Reshaping a minibinder against a putative aminotransferase

A loop tyrosine, offering both an aromatic ring and a hydroxyl group, stands out in this site on a putative aminotransferase from Actinomycetota. The site also includes a loop with consecutive prolines and several charged helix residues.

Target sequence: MALANLDIFEREGLNAHVAEQAPAFRATLDKLTDLPMVGDVRGEGFFYGIELVKDKTTKESFSDEEAERILHGFLSTALFDAGLYCRADDRGDPVIQLAPPLICGQTEFDEIESILRSVLTEAWTLL

Starting 72-residue minibinder: GPRRSLVAFYEYDDDDGRYYVIHAFLDPNGRLIVALYNLRTLQVDRVEVYPPNDPRGDAAYDRVLDAFRRSQ

Backbone model:
């Protein structure tokens, strides 16, 4: 089963890389917690959610109008090119869901952080 | 237009309780990799690899992108 062996080889290589690099990705995303709009960073491996808040101290939710303006008026388009997207959770807060390519390393993590920092800084000005 | 490195959507099988993110991305050599990343185990359950400029890879990417758009 040569094809089955190659599939296992590729799959296990991706798994090993993700396990090795996940701590660096988490540490890079944690830098975004200095932004006023970022309430929490949650996740494991290469799958994370960045919870966005109106006020970091109170964890105040956006109004429906504010969430609509931020999500559909700005974030969805700005983030799509990086493989990122934003959606409301069941509390009404926008959440950026991150599932980067499984081969990414620190260079790509830094690029993702830079894009997110720029986009979230601009989104804040639209509130 | 240029292919993007990531499209994500969730796929459930309630009988098995599996959650997936489907990743479609180009590696440094231009191969298209489509991977089913299991969110319960944080492991890749399946991977497909297509050579550079392979129409089957283009079709696979478009399928993943279309599914992502429908899931949002």
């Amino acid at each position: 089963m040569a094809l089955a062996n190659l599939d296992i080889f590729e799959r296990e290589g991706l798994n090993a890389h993700v396990a090795e690099q996940a701590p660096a990705f988490r540490a890079t995303l944690d830098k975004l917690t200095d932004l006023p709009m970022v309430g929490d960073v949650r996740g494991e491996g290469f799958f994370y959610g960045i919870e966005l808040v109106k006020d970091k101290t109170t964890k105040e939710s956006f109004s429906d109008e504010e969430a609509e303006r931020i999500l559909h008026g700005f974030l969805s388009t700005a983030l799509f090119d990086a493989g990122l997207y934003c959606r409301a959770d069941d509390r009404g807060d926008p959440v950026i869901q991150l599932a980067p390519p499984l081969i990414c390393g620190q260079t790509e993590f830094d690029e993702i952080e830079s894009i997110l920092r720029s986009v979230l800084t601009e989104a804040w000005t639209l509130l | 237009g240029p292919r993007r490195s990531l499209v994500a959507f969730y796929e459930y099988d309630d009988d098995d309780g599996r959650y997936y993110v489907i990743h479609a991305f180009l590696d440094p050599n231009g191969r298209l990799i489509v991977a089913l990343y299991n969110l319960r185990t944080l492991q890749v359950d399946r991977v497909e690899v297509y050579p550079p400029n392979d129409p089957r890879g283009d079709a696979a990417y478009d399928r993943v992108l279309d599914a992502f758009r429908r899931s949002q």

At the start, the binder's strands lie against target Phe47, the Ala99 to Ile103 loop and the helix bearing Asn15, while its own helix meets target Phe80 and Tyr85. All structures and binding outcomes here are computed, not measured. Each variant mutates the binder and is compared with the working design, the best so far.

What happens when Val44 changes to Lys?

Result: This is expected to hurt badly, and Val44 stays. On strand 4, the valine rests against target Arg11 and Asn15, and its backbone hydrogen bonds to Asn15. With lysine, the binder cannot be placed reliably, perhaps because a long, positive side chain is unwelcome beside Arg11.

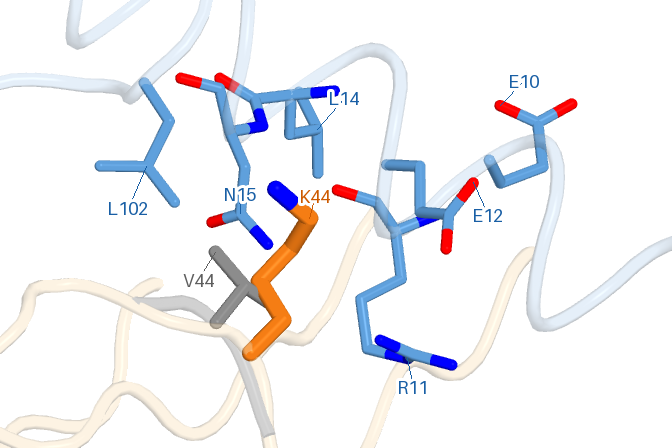
Val44 to Lys is overlaid on the earlier pose, with the old side chain gray, the new one orange, and target residues including Arg11 and Asn15 blue. Throughout, dashed lines are the polar contacts of just the one model drawn; the text counts only contacts that most of the models share.

What do Phe9 to Trp and His23 to Gln do together?

Result: The pair is expected to help and enters the working design. On strand 1, Phe9 has no steady contact, whereas the larger tryptophan reaches target Phe47, Arg87 and Gln97. On strand 2, His23 hydrogen bonds to the target backbone at Pro100; glutamine's flexible amide bonds at Ala99 and Leu102 as well. Either mutation could account for the gain.

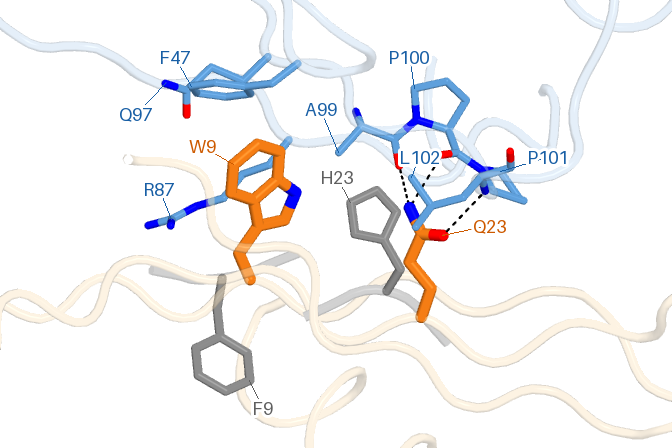
Phe9 to Trp and His23 to Gln appear with target Phe47, Arg87, Gln97 and Ala99 through Leu102.

How does Leu6 to Arg fare?

Result: It is expected to make little difference and is not kept. The binder shifts, but neither side chain at this loop position holds a steady contact with the target.

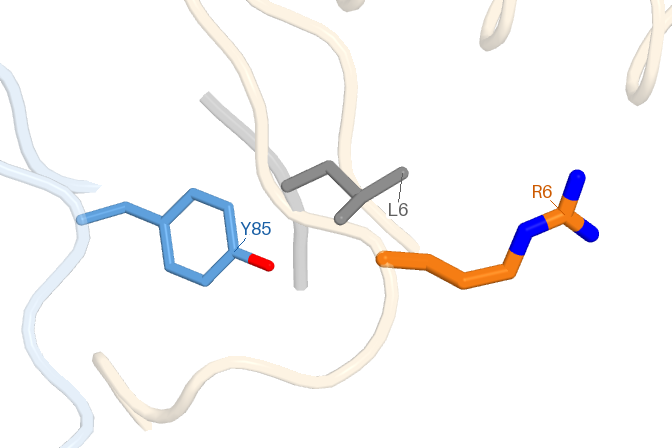
Leu6 to Arg is shown with target Tyr85.

What about Val7 to Gly with Gln43 to Leu?

Result: This variant is expected to help and becomes the working design. Loop residue Val7 leans on target Tyr85, which glycine only grazes. The binder shifts, bringing its Ala8 against Tyr85 and its Trp9 into a hydrogen bond with that tyrosine's backbone. On strand 4, Leu43 still touches target Asn15 but loses glutamine's hydrogen bond. Glycine may make room for the new fit, though the mutations are not tested separately.

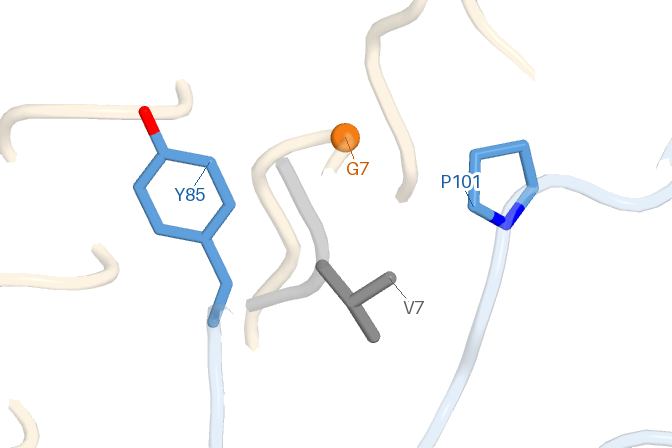
Val7 to Gly appears with target Tyr85 and Pro101, the old binder overlaid on the new pose.

What follows from Glu11 to Pro?

Result: Proline is expected to hurt, so Glu11 remains. A salt bridge to target Arg87 gives way to simple packing, and binder Tyr61 loses its hydrogen bond to target Tyr85. The missing charge probably matters, and proline may also distort strand 1.

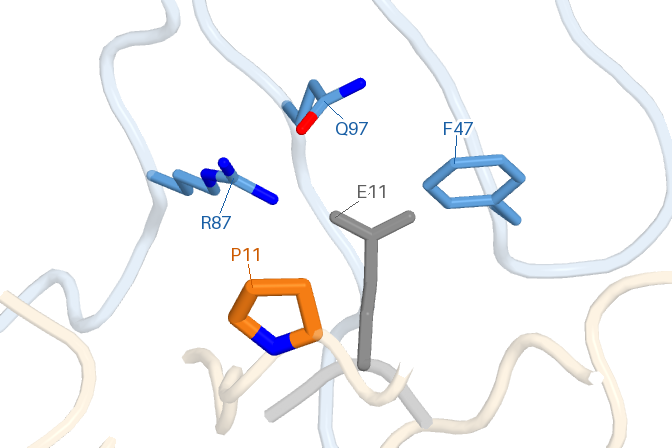
Glu11 to Pro is shown with target Phe47, Arg87 and Gln97.

How do Leu39 to Val and Phe68 to Arg fare?

Result: Together they are expected to hurt, and both are dropped. Loop position 39 still touches target Phe47. On the binder's helix, Phe68 covers target Phe80, Tyr85 and Cys86, while arginine only skims Phe80. Losing a ring from this aromatic patch seems the likelier cause.

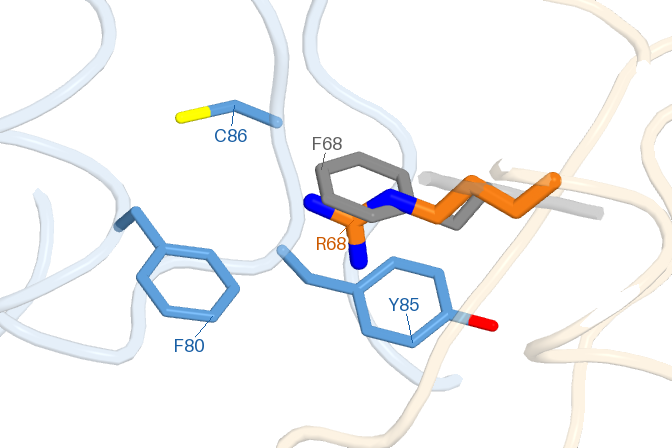
Phe68 to Arg appears with target Phe80, Tyr85 and Cys86.

What does Leu6 to Arg do in the current working design?

Result: Now it is expected to help, and it is carried forward. Leucine here touches target Leu84; arginine lies against target Tyr85 and forms a salt bridge with Glu111. The shift that accompanies binder Gly7 and Leu43 plausibly puts that acid within reach, so a mutation's value can depend on its background.

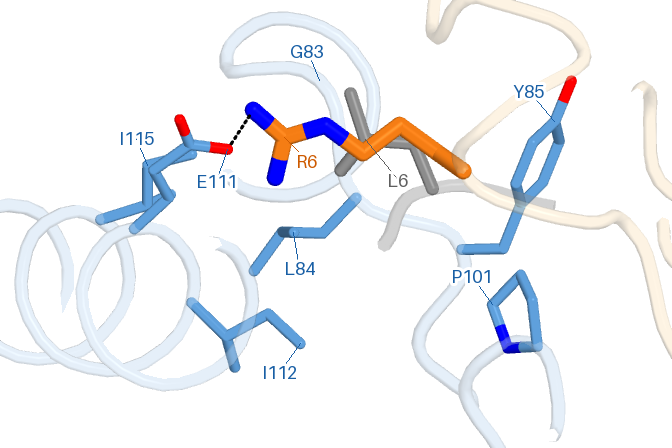
Leu6 to Arg is shown with target Leu84, Tyr85 and Glu111.

What is the effect of Asp27 to Ile?

Result: The mutation is expected to hurt and is set aside. On strand 2, isoleucine settles against target Ile103, which aspartate hardly reaches, but binder Val44 loses target Leu14. These contacts do not clearly explain the outcome.

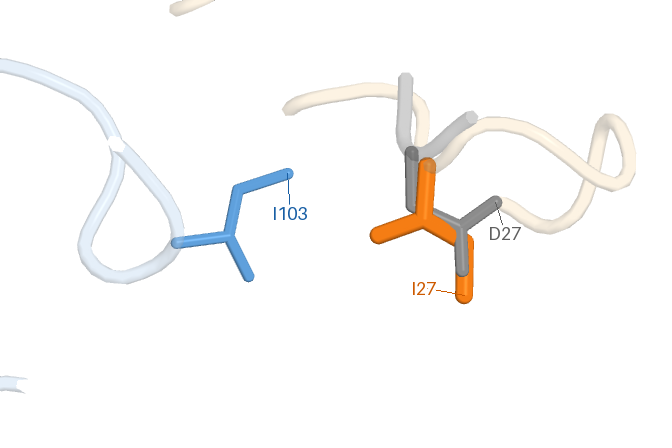
Asp27 to Ile appears beside target Ile103.

What happens with Arg6 to Leu and Leu43 to Glu?

Result: The combination is expected to hurt, so the working design stands. Leu6 cannot keep the salt bridge to target Glu111 and only brushes Tyr85, while Glu43 still meets target Asn15. This fits arginine's earlier benefit, though glutamate may contribute to the loss.

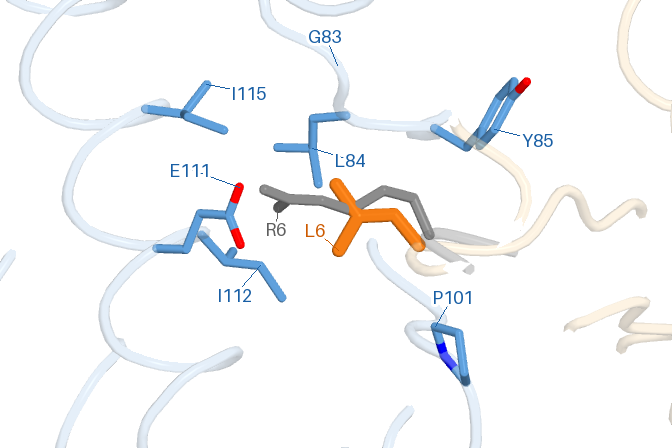
Arg6 to Leu is shown with target Gly83, Tyr85, Pro101 and Glu111.

What about Arg31 to Tyr with Arg46 to Leu?

Result: They are expected to neither help nor hurt, and are not adopted. On strand 3, position 31 gives up its salt bridge to target Glu10. On strand 4, position 46 stays at the fringe of target Arg11. That bridge appears dispensable, unless the leucine compensates.

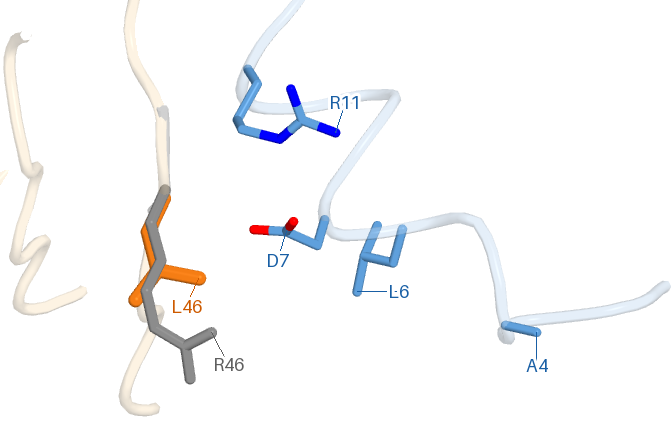
Arg46 to Leu appears with target Leu6, Asp7 and Arg11.

How do Gln23 to Leu and Leu42 to Met fare?

Result: This pair is expected to hurt and is discarded. Met42 touches target Glu44 as leucine does. Leu23 rests on target Ala99 and Leu102, but its side chain cannot make glutamine's hydrogen bonds to their backbone, which is probably the main cost.

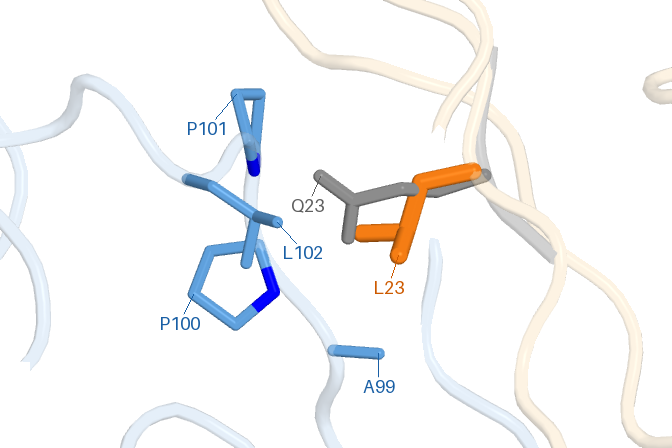
Gln23 to Leu is shown with target Ala99 through Leu102.

What does Tyr50 to Asp do?

Result: Aspartate is expected to hurt severely, and Tyr50 stays. Neither residue at this strand 4 position steadily contacts the target, yet binder Tyr61 and Leu65 both lose their hold on target Tyr85. Tyr50 may support the binder's own fold.

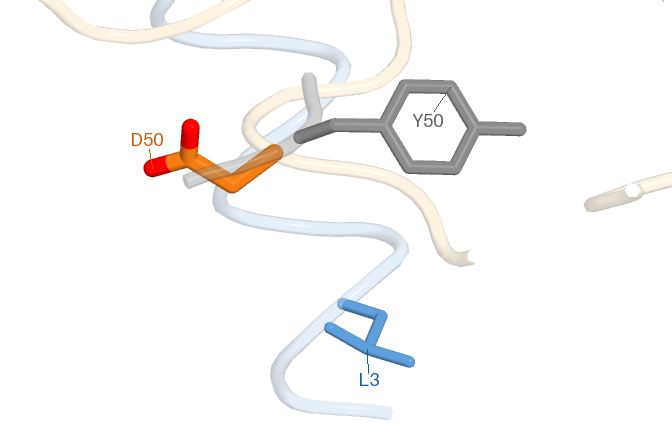
Tyr50 to Asp appears with target Leu3.

What comes of Ala8 to Met with Tyr50 to Met?

Result: The variant is expected to hurt greatly and is rejected. Ala8 sits against target Tyr85, which the longer methionine scarcely touches. The binder shifts, losing the Arg6 salt bridge and the Trp9 hydrogen bond. Met50 has no steady target contact, so crowding at position 8, lost internal support at 50, or both could be responsible.

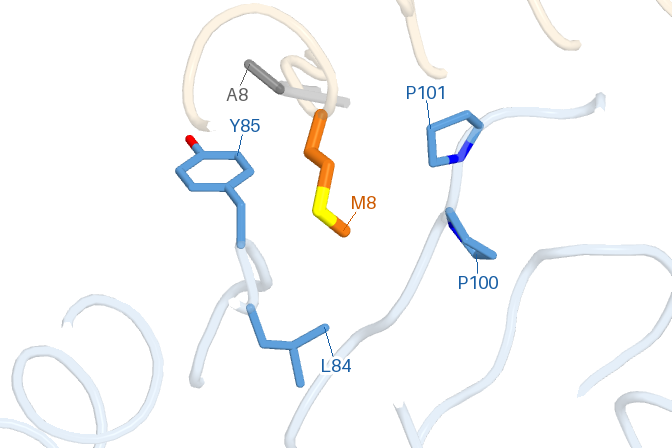
Ala8 to Met is shown with target Leu84, Tyr85, Pro100 and Pro101.

What happens with Pro2 to Ala and Gly7 to Asn?

Result: These mutations are expected to hurt, and neither is kept. Loop residue Pro2 nestles against target Phe80 and Gly83 through Tyr85, whereas alanine has no lasting contact. Asn7 gains a hydrogen bond to the backbone of target Ala99, but binder Arg6 loses its salt bridge. The losses apparently outweigh the new bond.

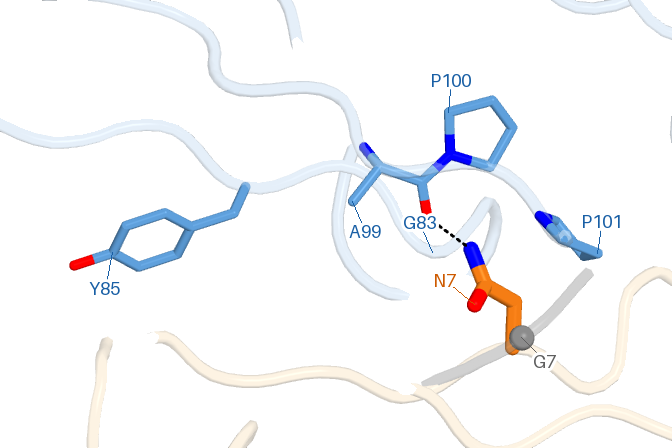
Gly7 to Asn appears with target Tyr85, Ala99 and Pro101.

How does Gln23 to Val fare?

Result: Valine is expected to hurt, leaving Gln23 in place. Short and nonpolar, it hardly reaches target Ala99 through Pro101 and loses the hydrogen bonds to that loop. As a lone mutation, it supports the inference that glutamine's amide matters.

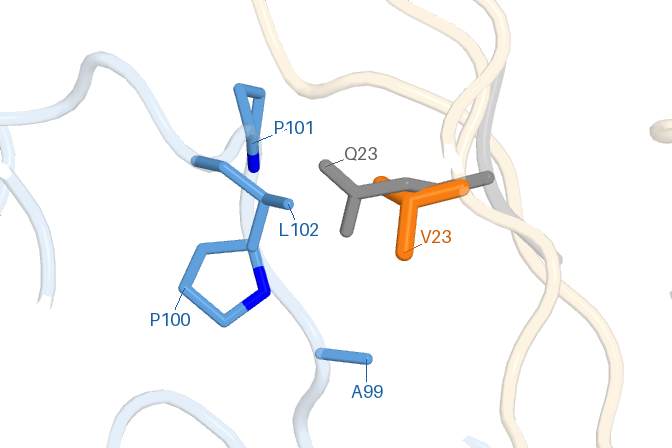
Gln23 to Val is shown with target Ala99 through Leu102.

What about Pro2 to Thr with Tyr37 to Asn?

Result: Together they are expected to hurt and are left out. Threonine loses proline's contacts around target Tyr85. On strand 3, Asn37 touches target Phe47 and Leu102 but lacks tyrosine's packing against Phe46 and hydrogen bond to its backbone. Either loss could explain the decline.

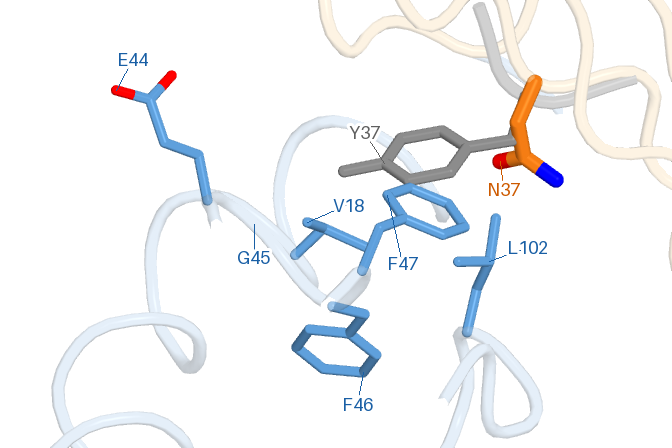
Tyr37 to Asn appears with target Phe46, Phe47 and Leu102.

What do Gly7 to Lys and Gln23 to His do?

Result: They are expected to hurt considerably, so the working design is unchanged. Lys7 touches target Pro101, and His23 keeps hydrogen bonds to the target backbone at Ala99 and Pro100 but not Leu102. Binder Arg6 and Ala8 leave target Tyr85, and the bridge to target Glu111 breaks. The Asn7 variant shows similar losses, suggesting that a side chain here disturbs the binder's loop.

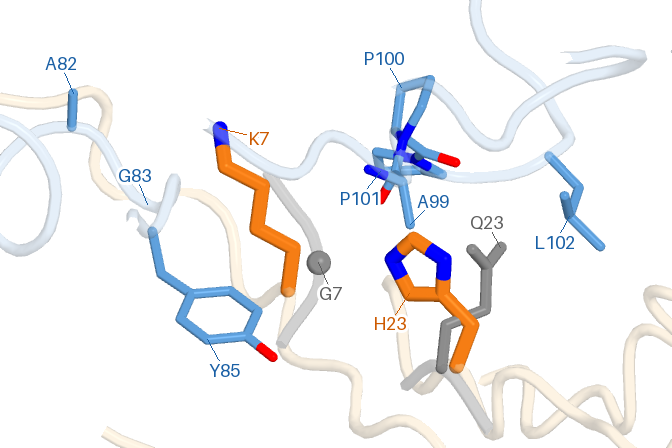
Gly7 to Lys and Gln23 to His are shown with target Tyr85 and Ala99 through Leu102.

What is the effect of Trp9 to Phe?

Result: The smaller ring is expected to hurt, and Trp9 is retained. Phenylalanine touches target Cys86, Arg87 and Ala99, but loses Phe47, Gln97, Leu98 and the hydrogen bond to the Tyr85 backbone. This isolates a contribution from tryptophan, probably through its breadth and ring NH.

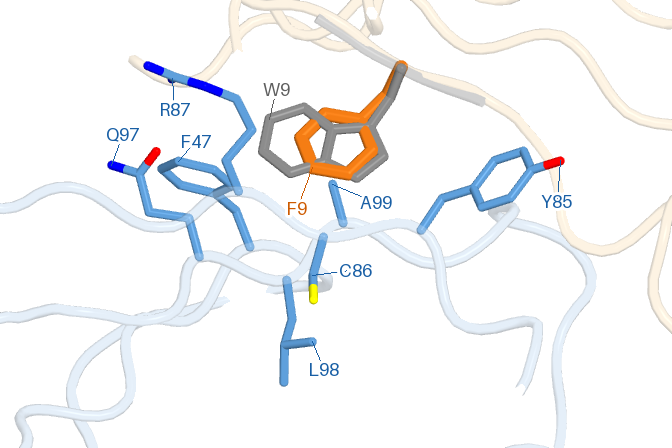
Trp9 to Phe appears with target Phe47, Tyr85, Arg87 and Gln97 through Ala99.

The best design overall carries Leu6 to Arg, Val7 to Gly, Phe9 to Trp, His23 to Gln and Gln43 to Leu. Together these are expected to help greatly relative to the start.

Final sequence: GPRRSRGAWYEYDDDDGRYYVIQAFLDPNGRLIVALYNLRTLLVDRVEVYPPNDPRGDAAYDRVLDAFRRSQ

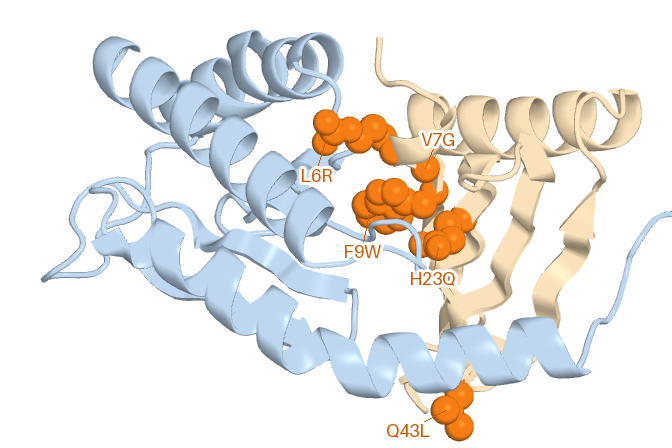
The final complex shows the target in pale blue and the binder in pale orange, with mutated side chains as orange spheres.

The predictions favor a binder that surrounds target Tyr85 and hydrogen bonds to exposed loop backbone. On the binder, that means a broad ring with a donor at Trp9, a long amide at Gln23, and a positive Arg6 when the pose lets it reach target Glu111. Paired mutations suggest, less firmly, keeping Gly7 and Ala8 small, Pro2 rigid, and Tyr37 and Phe68 aromatic.

They also favor an acidic Glu11 facing target Arg87 and a compact Val44 against the target's helix. Changes to avoid include lysine at binder position 44, aliphatic side chains at 23, isoleucine at 27, and replacing Tyr50, which appears to matter without steadily touching the target.